The target was an archaeal protein containing a PF0610-like, rubredoxin-like zinc beta-ribbon domain. Its site ran from a helical region across neighbouring strands to a cysteine-bearing loop, and the binder was an antibody Fv. Every structure here was computed, and each effect on binding was a call made from the modelled interface, not a measurement.

Target: MTRCRDIIELLSKQAMTLRELAEWFHADTKELLIDLEHISQIIKPGKLVMDPSVCRTCGYVFKDRENRRRPSKCPKCKAEKVSEPVFSIEI

Starting Fv: VH: EVQLVESGGGLVQPGGSLRLSCAASGFTFSKSYIHWVRQAPGKGLEWVAYIEVAKNEKYYADSVKGRFTISADTSKNTAYLQMNSLRAEDTAVYYCARTRGRYNRWLGRLDYWGQGTLVTVSS VL: DIQMTQSPSSLSASVGDRVTITCRASQSIDVDLAWYQQKPGKAPKLLIYSASVLRSGVPSRFSGSRSGTDFTLTISSLQPEDFATYYCQQGYNSEGWTFGQGTKVEIK

Numbering is sequential along each chain; antibody residues are marked VH or VL, and unmarked ones belong to the target. Initially, CDR-H3 lay against Ala15 and the helical Glu20 and Trp24, while VL covered the stretch from Asp51 to Val61.

The first round put alanine in place of VH Arg109, which formed a salt bridge with Asp51, and proline in place of VL Ser50, which grazed Val54. Predicted binding was sharply reduced. No reliable pose emerged, perhaps because the charge pair was gone or proline distorted CDR-L2.

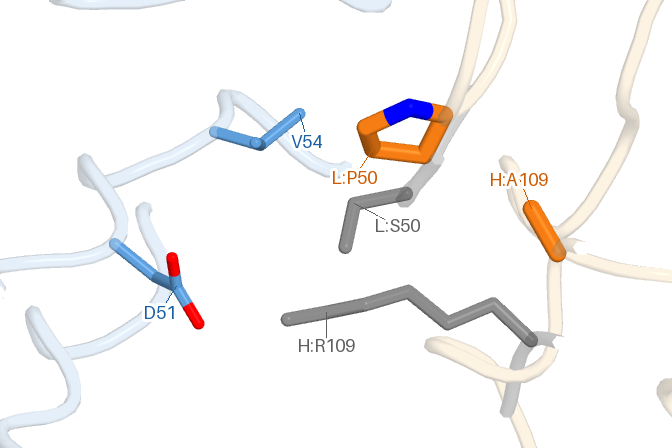
VH Ala109 and VL Pro50 near Asp51 and Val54, with old side chains gray, new ones orange and target residues blue. Only one of the repeated predictions is pictured each time, with dashes for its possible hydrogen bonds; the text goes by what most predictions agree on, which may be fewer bonds.

Next came aspartate in place of VH Arg100, which brushed Leu11 to Gln14 and Ser88 to Glu90, lysine in place of VH Arg109, the partner of Asp51, and threonine in place of VL Val31, which rested on Arg56. The variant came out far behind in the prediction and could not be placed confidently. Retaining a positive charge opposite Asp51 was not enough here; aspartate may also have been repelled by Glu90.

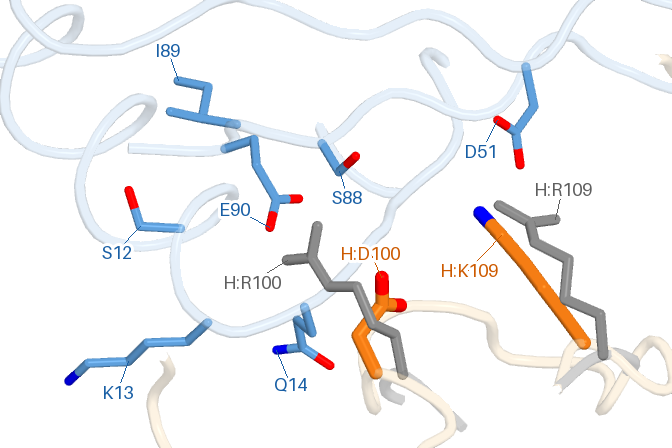
VH Asp100 and Lys109 overlaid on the earlier pose, with Lys13, Asp51 and Glu90.

Round three tried asparagine in place of VH Thr28, lightly touching Ser12, threonine in place of VL Asp30, salt-bridged to Arg56, and tyrosine in place of VL Val53, set against Pro52 and Val61. Predicted affinity was much lower, and the pose uncertain. Losing the acid or crowding a small hydrophobic patch could each explain it.

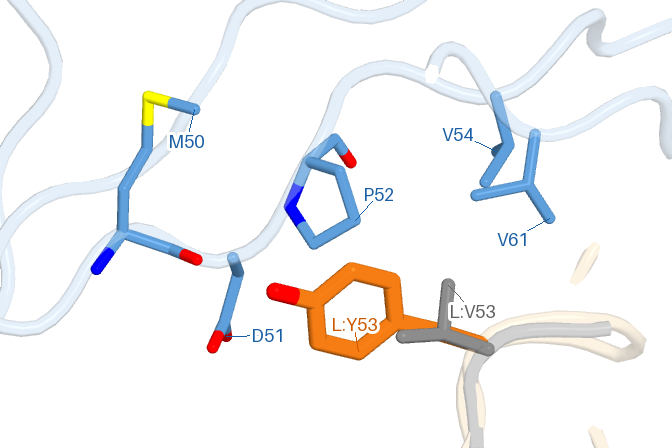
VL Tyr53 overlaid on the earlier pose, near Pro52 and Val61.

Round four put serine in place of VH Lys31, which lay against Lys13, valine in place of VH Arg102, which covered Ala15 and Val86 and paired with Glu20, and arginine in place of VL Ser52, which touched Gly59 and hydrogen-bonded to its backbone. The set was predicted to impair binding severely, leaving no dependable model. Valine could not supply arginine's reach or charge, one plausible cause.

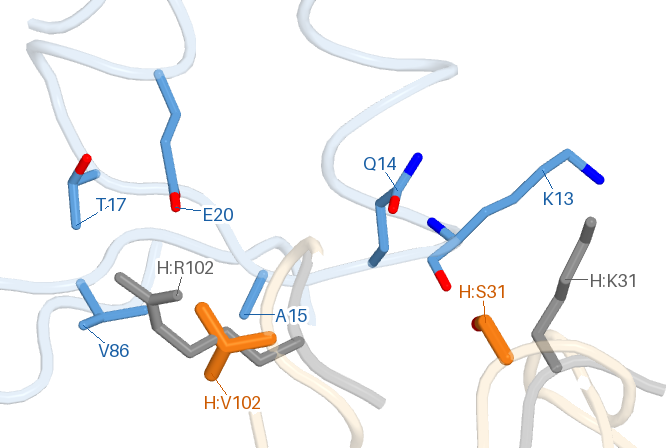
VH Val102 and Ser31 with Lys13, Ala15, Glu20 and Val86.

Round five brought alanine in place of VH Thr28, at the edge of Ser12, lysine in place of VH Glu57, which had no steady contact, and phenylalanine in place of VH Tyr103, whose ring met Gln14, Met16, Glu20 and Trp24. This came out ahead in the prediction and became the working design. VH Ala28 now touched Lys13, while VH Lys57 stayed clear of the target. VH Phe103 lost Gln14 but kept the other contacts and the position's backbone hydrogen bond to Ala15. A ring without a hydroxyl may have suited greasy Met16 and Trp24, though no substitution was isolated.

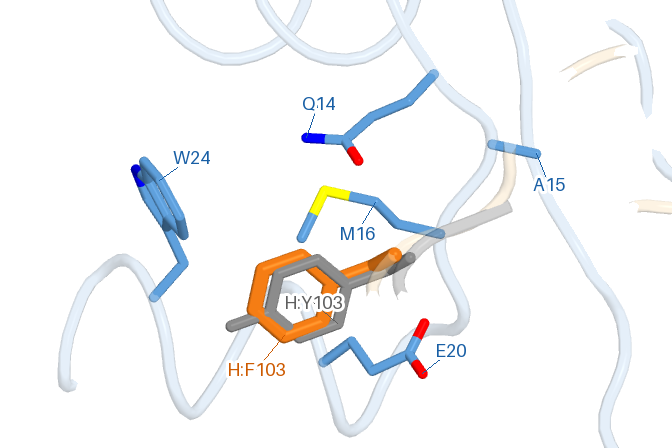
Phenylalanine in place of VH Tyr103, with Gln14, Ala15, Met16, Glu20 and Trp24.

Glutamate in place of VH Phe103, the ring on Met16, Glu20 and Trp24, was then paired with leucine in place of VH Arg109, the counter-charge to Asp51. Predicted binding was greatly reduced, with no convincing pose. An acid beside Glu20 and a hydrocarbon beside Asp51 were probably both mismatched.

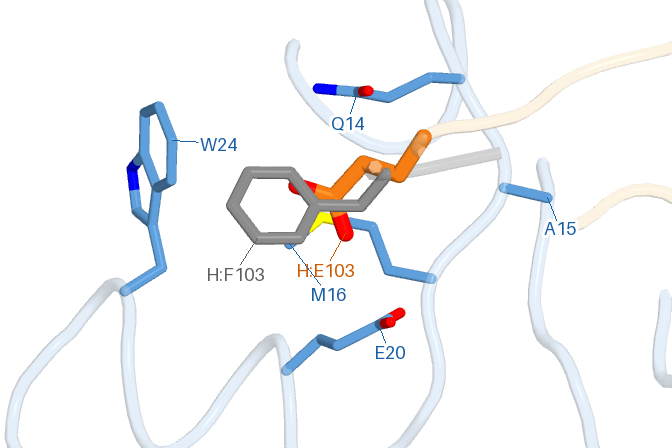
VH Glu103 overlaid on the earlier pose, near Met16, Glu20 and Trp24.

Round seven used methionine in place of VH Phe103, again at Met16 and Trp24, alanine in place of VL Val31, against Arg56, and glutamate in place of VL Tyr49, a framework residue that leaned on Asp51 and hydrogen-bonded to it. It fell far behind in the prediction, its placement unresolved. Repulsion from Asp51 was a likely contributor, along with weaker packing at the other positions.

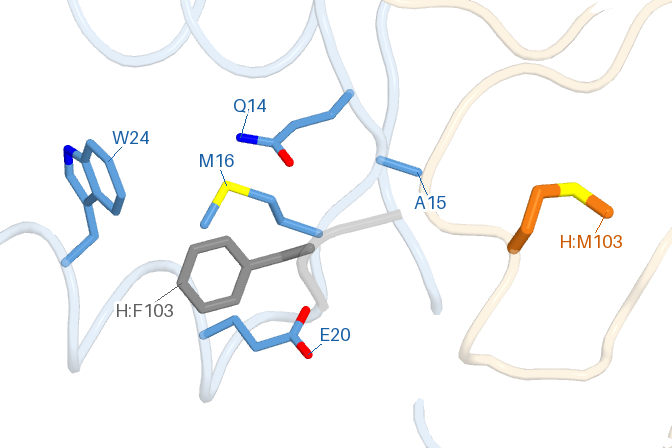
VH Met103 overlaid on the earlier pose, beside Met16 and Trp24.

Round eight combined tyrosine in place of VH Arg98, which made no lasting contact, phenylalanine in place of VL Ser50, just reaching Val54, and threonine in place of VL Val53, on Pro52 and Val61. Predicted affinity dropped steeply, and no trustworthy complex remained. The ring in CDR-L2 may have lacked room, or threonine may have been too polar for its patch.

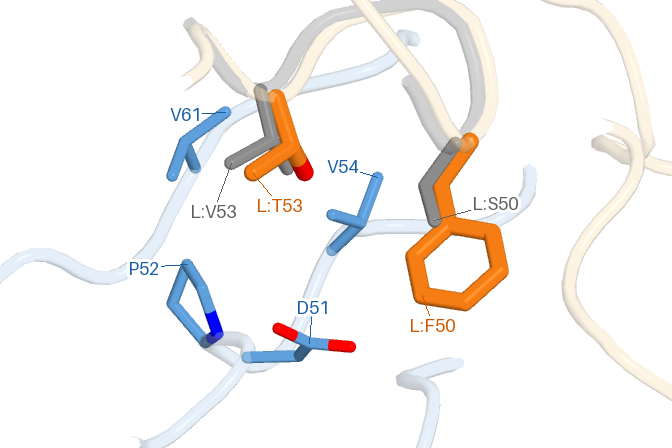
VL Thr53 and Phe50 overlaid on the earlier pose, with Pro52, Val54 and Val61.

In round nine, isoleucine went in place of VL Val31, which touched Arg56, and alanine in place of VL Ser52, the hydrogen-bond partner of Gly59. Predicted binding was improved, and both were carried forward. VL Ile31 reached Val54 as well as Arg56, and VL Ala52 still sat against Gly59. The extra nonpolar contact plausibly helped, and the serine's hydrogen bond appeared dispensable.

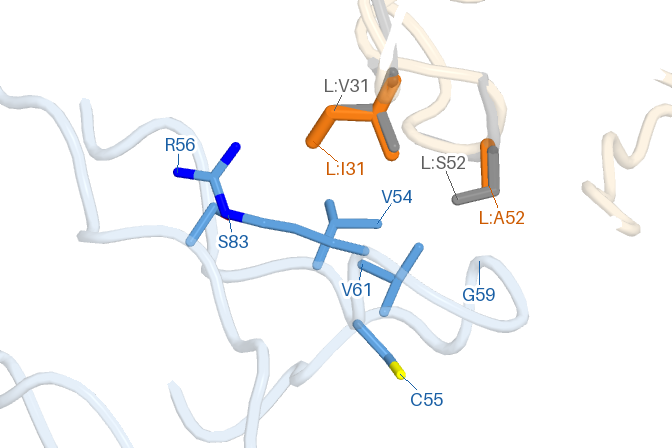
VL Ile31 and Ala52 with Val54, Arg56 and Gly59.

Round ten placed leucine in place of VH Phe103, on Met16 and Trp24, histidine in place of VL Asp30, paired with Arg56, and glycine in place of VL Ala52, against Gly59. These were predicted to impair binding heavily, and the pose became unreliable. A flat ring, a charge and a methyl group had gone together, and any of them might have mattered.

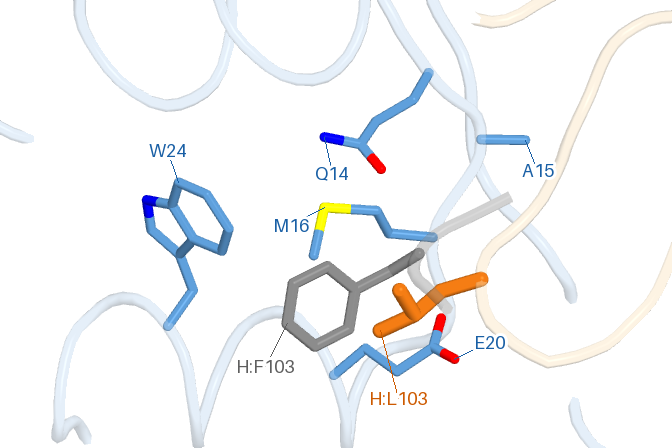
Leucine in place of VH Phe103, near Met16, Glu20 and Trp24.

Round eleven tried glycine in place of VH Ala28, which touched Lys13, and serine in place of VH Gly101, whose backbone hydrogen-bonded to Ala15. Predicted binding was essentially unchanged, so the working design stayed. VH Gly28 lost its contact, whereas VH Ser101 kept the backbone bond and met Gln14, as did VH Phe103. These small gains and losses may have cancelled, or simply counted for little.

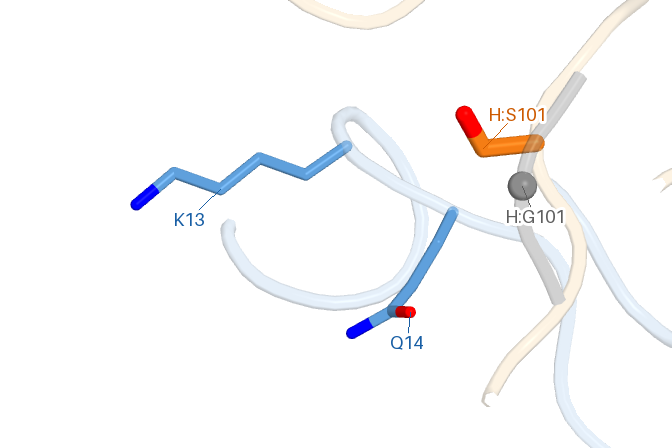
Serine in place of VH Gly101, beside Lys13 and Gln14.

In the working design, VH Arg100 now hydrogen-bonded to the backbones of Leu11, Ser12 and Ile89. Round twelve put tyrosine in place of it, tyrosine in place of VH Phe103, on Met16 and Trp24, and arginine in place of VL Ser50, skimming Val54. Predicted affinity was far lower, with no credible pose. Since the starting design had accommodated VH Tyr103, suspicion fell on the lost hydrogen bonds or the added bulk in CDR-L2.

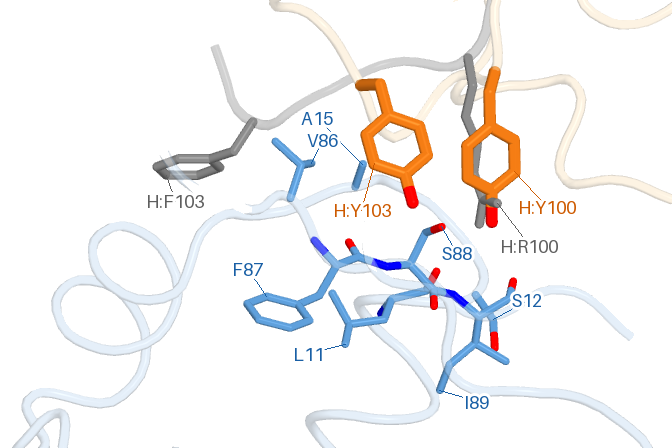
VH Tyr100 and Tyr103 overlaid on the earlier pose, with Leu11, Ser12, Ala15 and Ile89.

Round thirteen introduced tyrosine in place of VH Lys31, beside Lys13, with alanine in place of VH Ser32 and tyrosine in place of VL Asp32, neither of which had a steady contact. The variant came out ahead in the prediction and became the working design. VH Tyr31 lay across Lys13 and Gln14, while the other two still made no steady contact. VH Arg100 gained Ser88, and VH Leu107 lost Ala15. Trading a positive charge next to Lys13 for a broad ring was an attractive explanation, but was not tested alone.

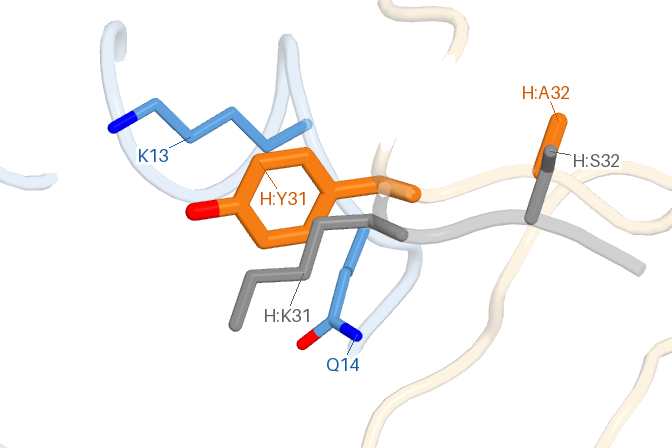
VH Tyr31 and Ala32 near Lys13 and Gln14.

Round fourteen took tryptophan in place of VH Tyr31, on Lys13 and Gln14, phenylalanine in place of VL Asp30, bridged to Arg56, and arginine in place of VL Ile31, on Val54 and Arg56. Predicted binding was much reduced, and the Fv had no well-defined placement. Arg56 had lost its acid and gained a like-charged neighbour, which probably hurt.

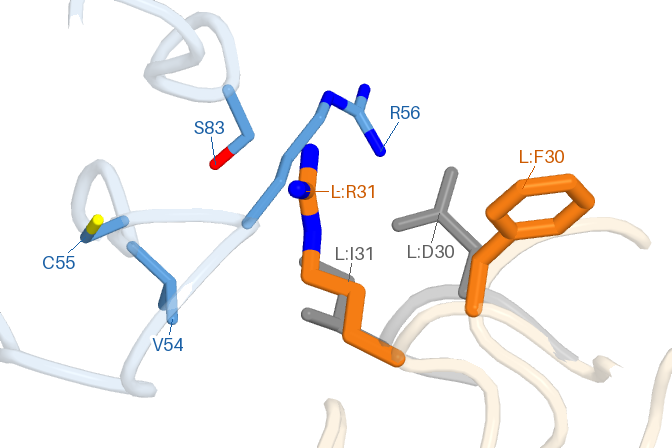
VL Arg31 and Phe30 overlaid on the earlier pose, near Val54 and Arg56.

Glycine in place of VH Phe103, which covered Met16, Glu20 and Trp24, came next, with arginine in place of VL Tyr49, hydrogen-bonded to Asp51. The pair landed far behind in the prediction and gave no firm pose. Any attraction to Asp51 apparently could not offset removing two rings.

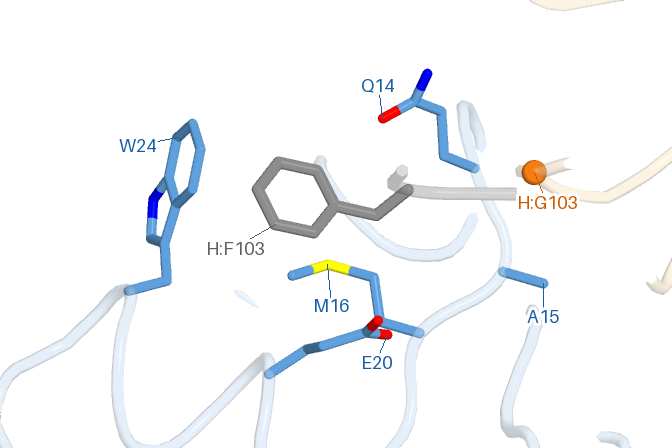
VH Gly103 overlaid on the earlier pose, with Met16, Glu20 and Trp24.

Round sixteen put phenylalanine in place of VH Tyr31, on Lys13 and Gln14, tyrosine in place of VH Phe103, on Met16, Glu20 and Trp24, and threonine in place of VL Tyr49, on Asp51. Predicted affinity was lower, though the pose survived. VH Phe31 kept only Lys13, VH Tyr103 added Gln14, and VL Thr49 made no steady contact. Losing the interaction with Asp51 likely contributed.

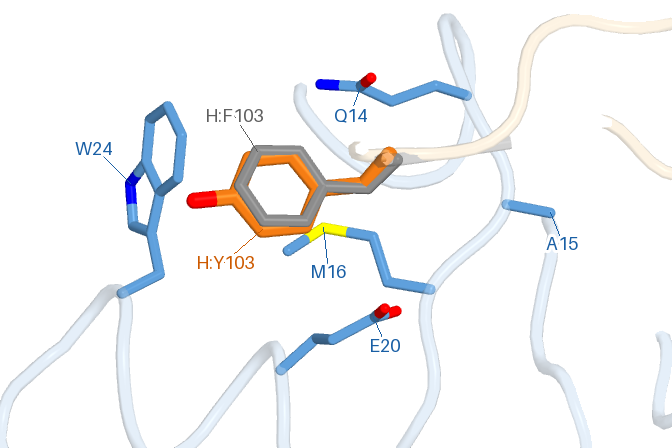
Tyrosine in place of VH Phe103, with Gln14, Met16, Glu20 and Trp24.

Round seventeen paired aspartate in place of VL Ile31, against Val54 and Arg56, with serine in place of VL Tyr49, against Asp51. This was predicted to impair binding greatly, and the complex could not be modelled with confidence. Because the similar VL Thr49 had preserved the pose, aspartate was the stronger suspect: despite nearby Arg56, that position seemed to need nonpolar packing.

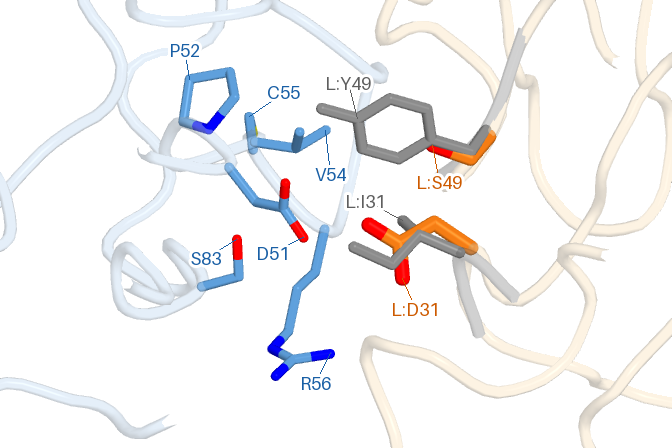
VL Asp31 and Ser49 overlaid on the earlier pose, with Asp51, Val54 and Arg56.

The best design was therefore that of round thirteen, far ahead of the start in the prediction and with a confidently modelled interface. It carried VH Ala28, Tyr31, Ala32, Lys57 and Phe103, and VL Ile31, Tyr32 and Ala52.

Final Fv: VH: EVQLVESGGGLVQPGGSLRLSCAASGFAFSYAYIHWVRQAPGKGLEWVAYIEVAKNKKYYADSVKGRFTISADTSKNTAYLQMNSLRAEDTAVYYCARTRGRFNRWLGRLDYWGQGTLVTVSS VL: DIQMTQSPSSLSASVGDRVTITCRASQSIDIYLAWYQQKPGKAPKLLIYSAAVLRSGVPSRFSGSRSGTDFTLTISSLQPEDFATYYCQQGYNSEGWTFGQGTKVEIK

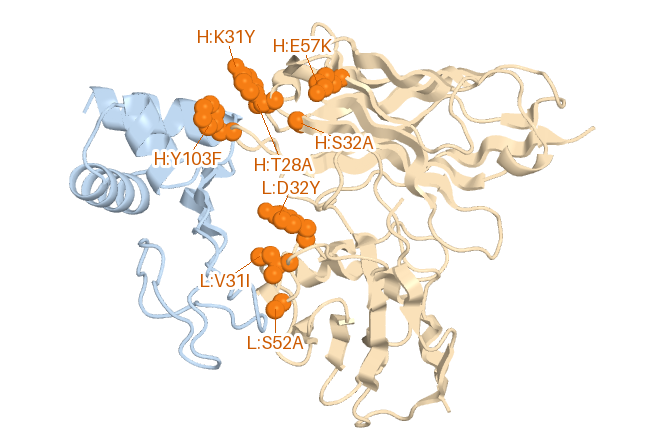
The whole final complex, with the target pale blue, the binder pale orange and side chains differing from the start as orange spheres.

Substitutions always came in groups, so the preferences at single positions remained inferences. On the helical side, the predictions favored an aromatic ring over Met16 and Trp24, with phenylalanine at VH 103 in the best design, and tyrosine at VH 31 across Lys13 and Gln14. They favored keeping VH Arg100 for its hydrogen bonds to the target's backbone, and a small residue at VH 101, whose main chain joined that of VH 103 in holding Ala15. Three salt bridges persisted in every improved design: VH Arg102 to Glu20, VH Arg109 to Asp51 and VL Asp30 to Arg56.

Along the stretch from Asp51 to Val61, the predictions favored VL Tyr49 on Asp51 and modest nonpolar side chains nearby: VL Ile31 on Val54 and Arg56, VL Ala52 on Gly59, and VL Val53 on Pro52 and Val61, with VL Arg66 retained against the backbone of Arg56. They disfavored combinations that broke a salt bridge, removed the ring at VH 103, put polar or charged groups at VL 31, or replaced VL Ser50 with proline or something bulky.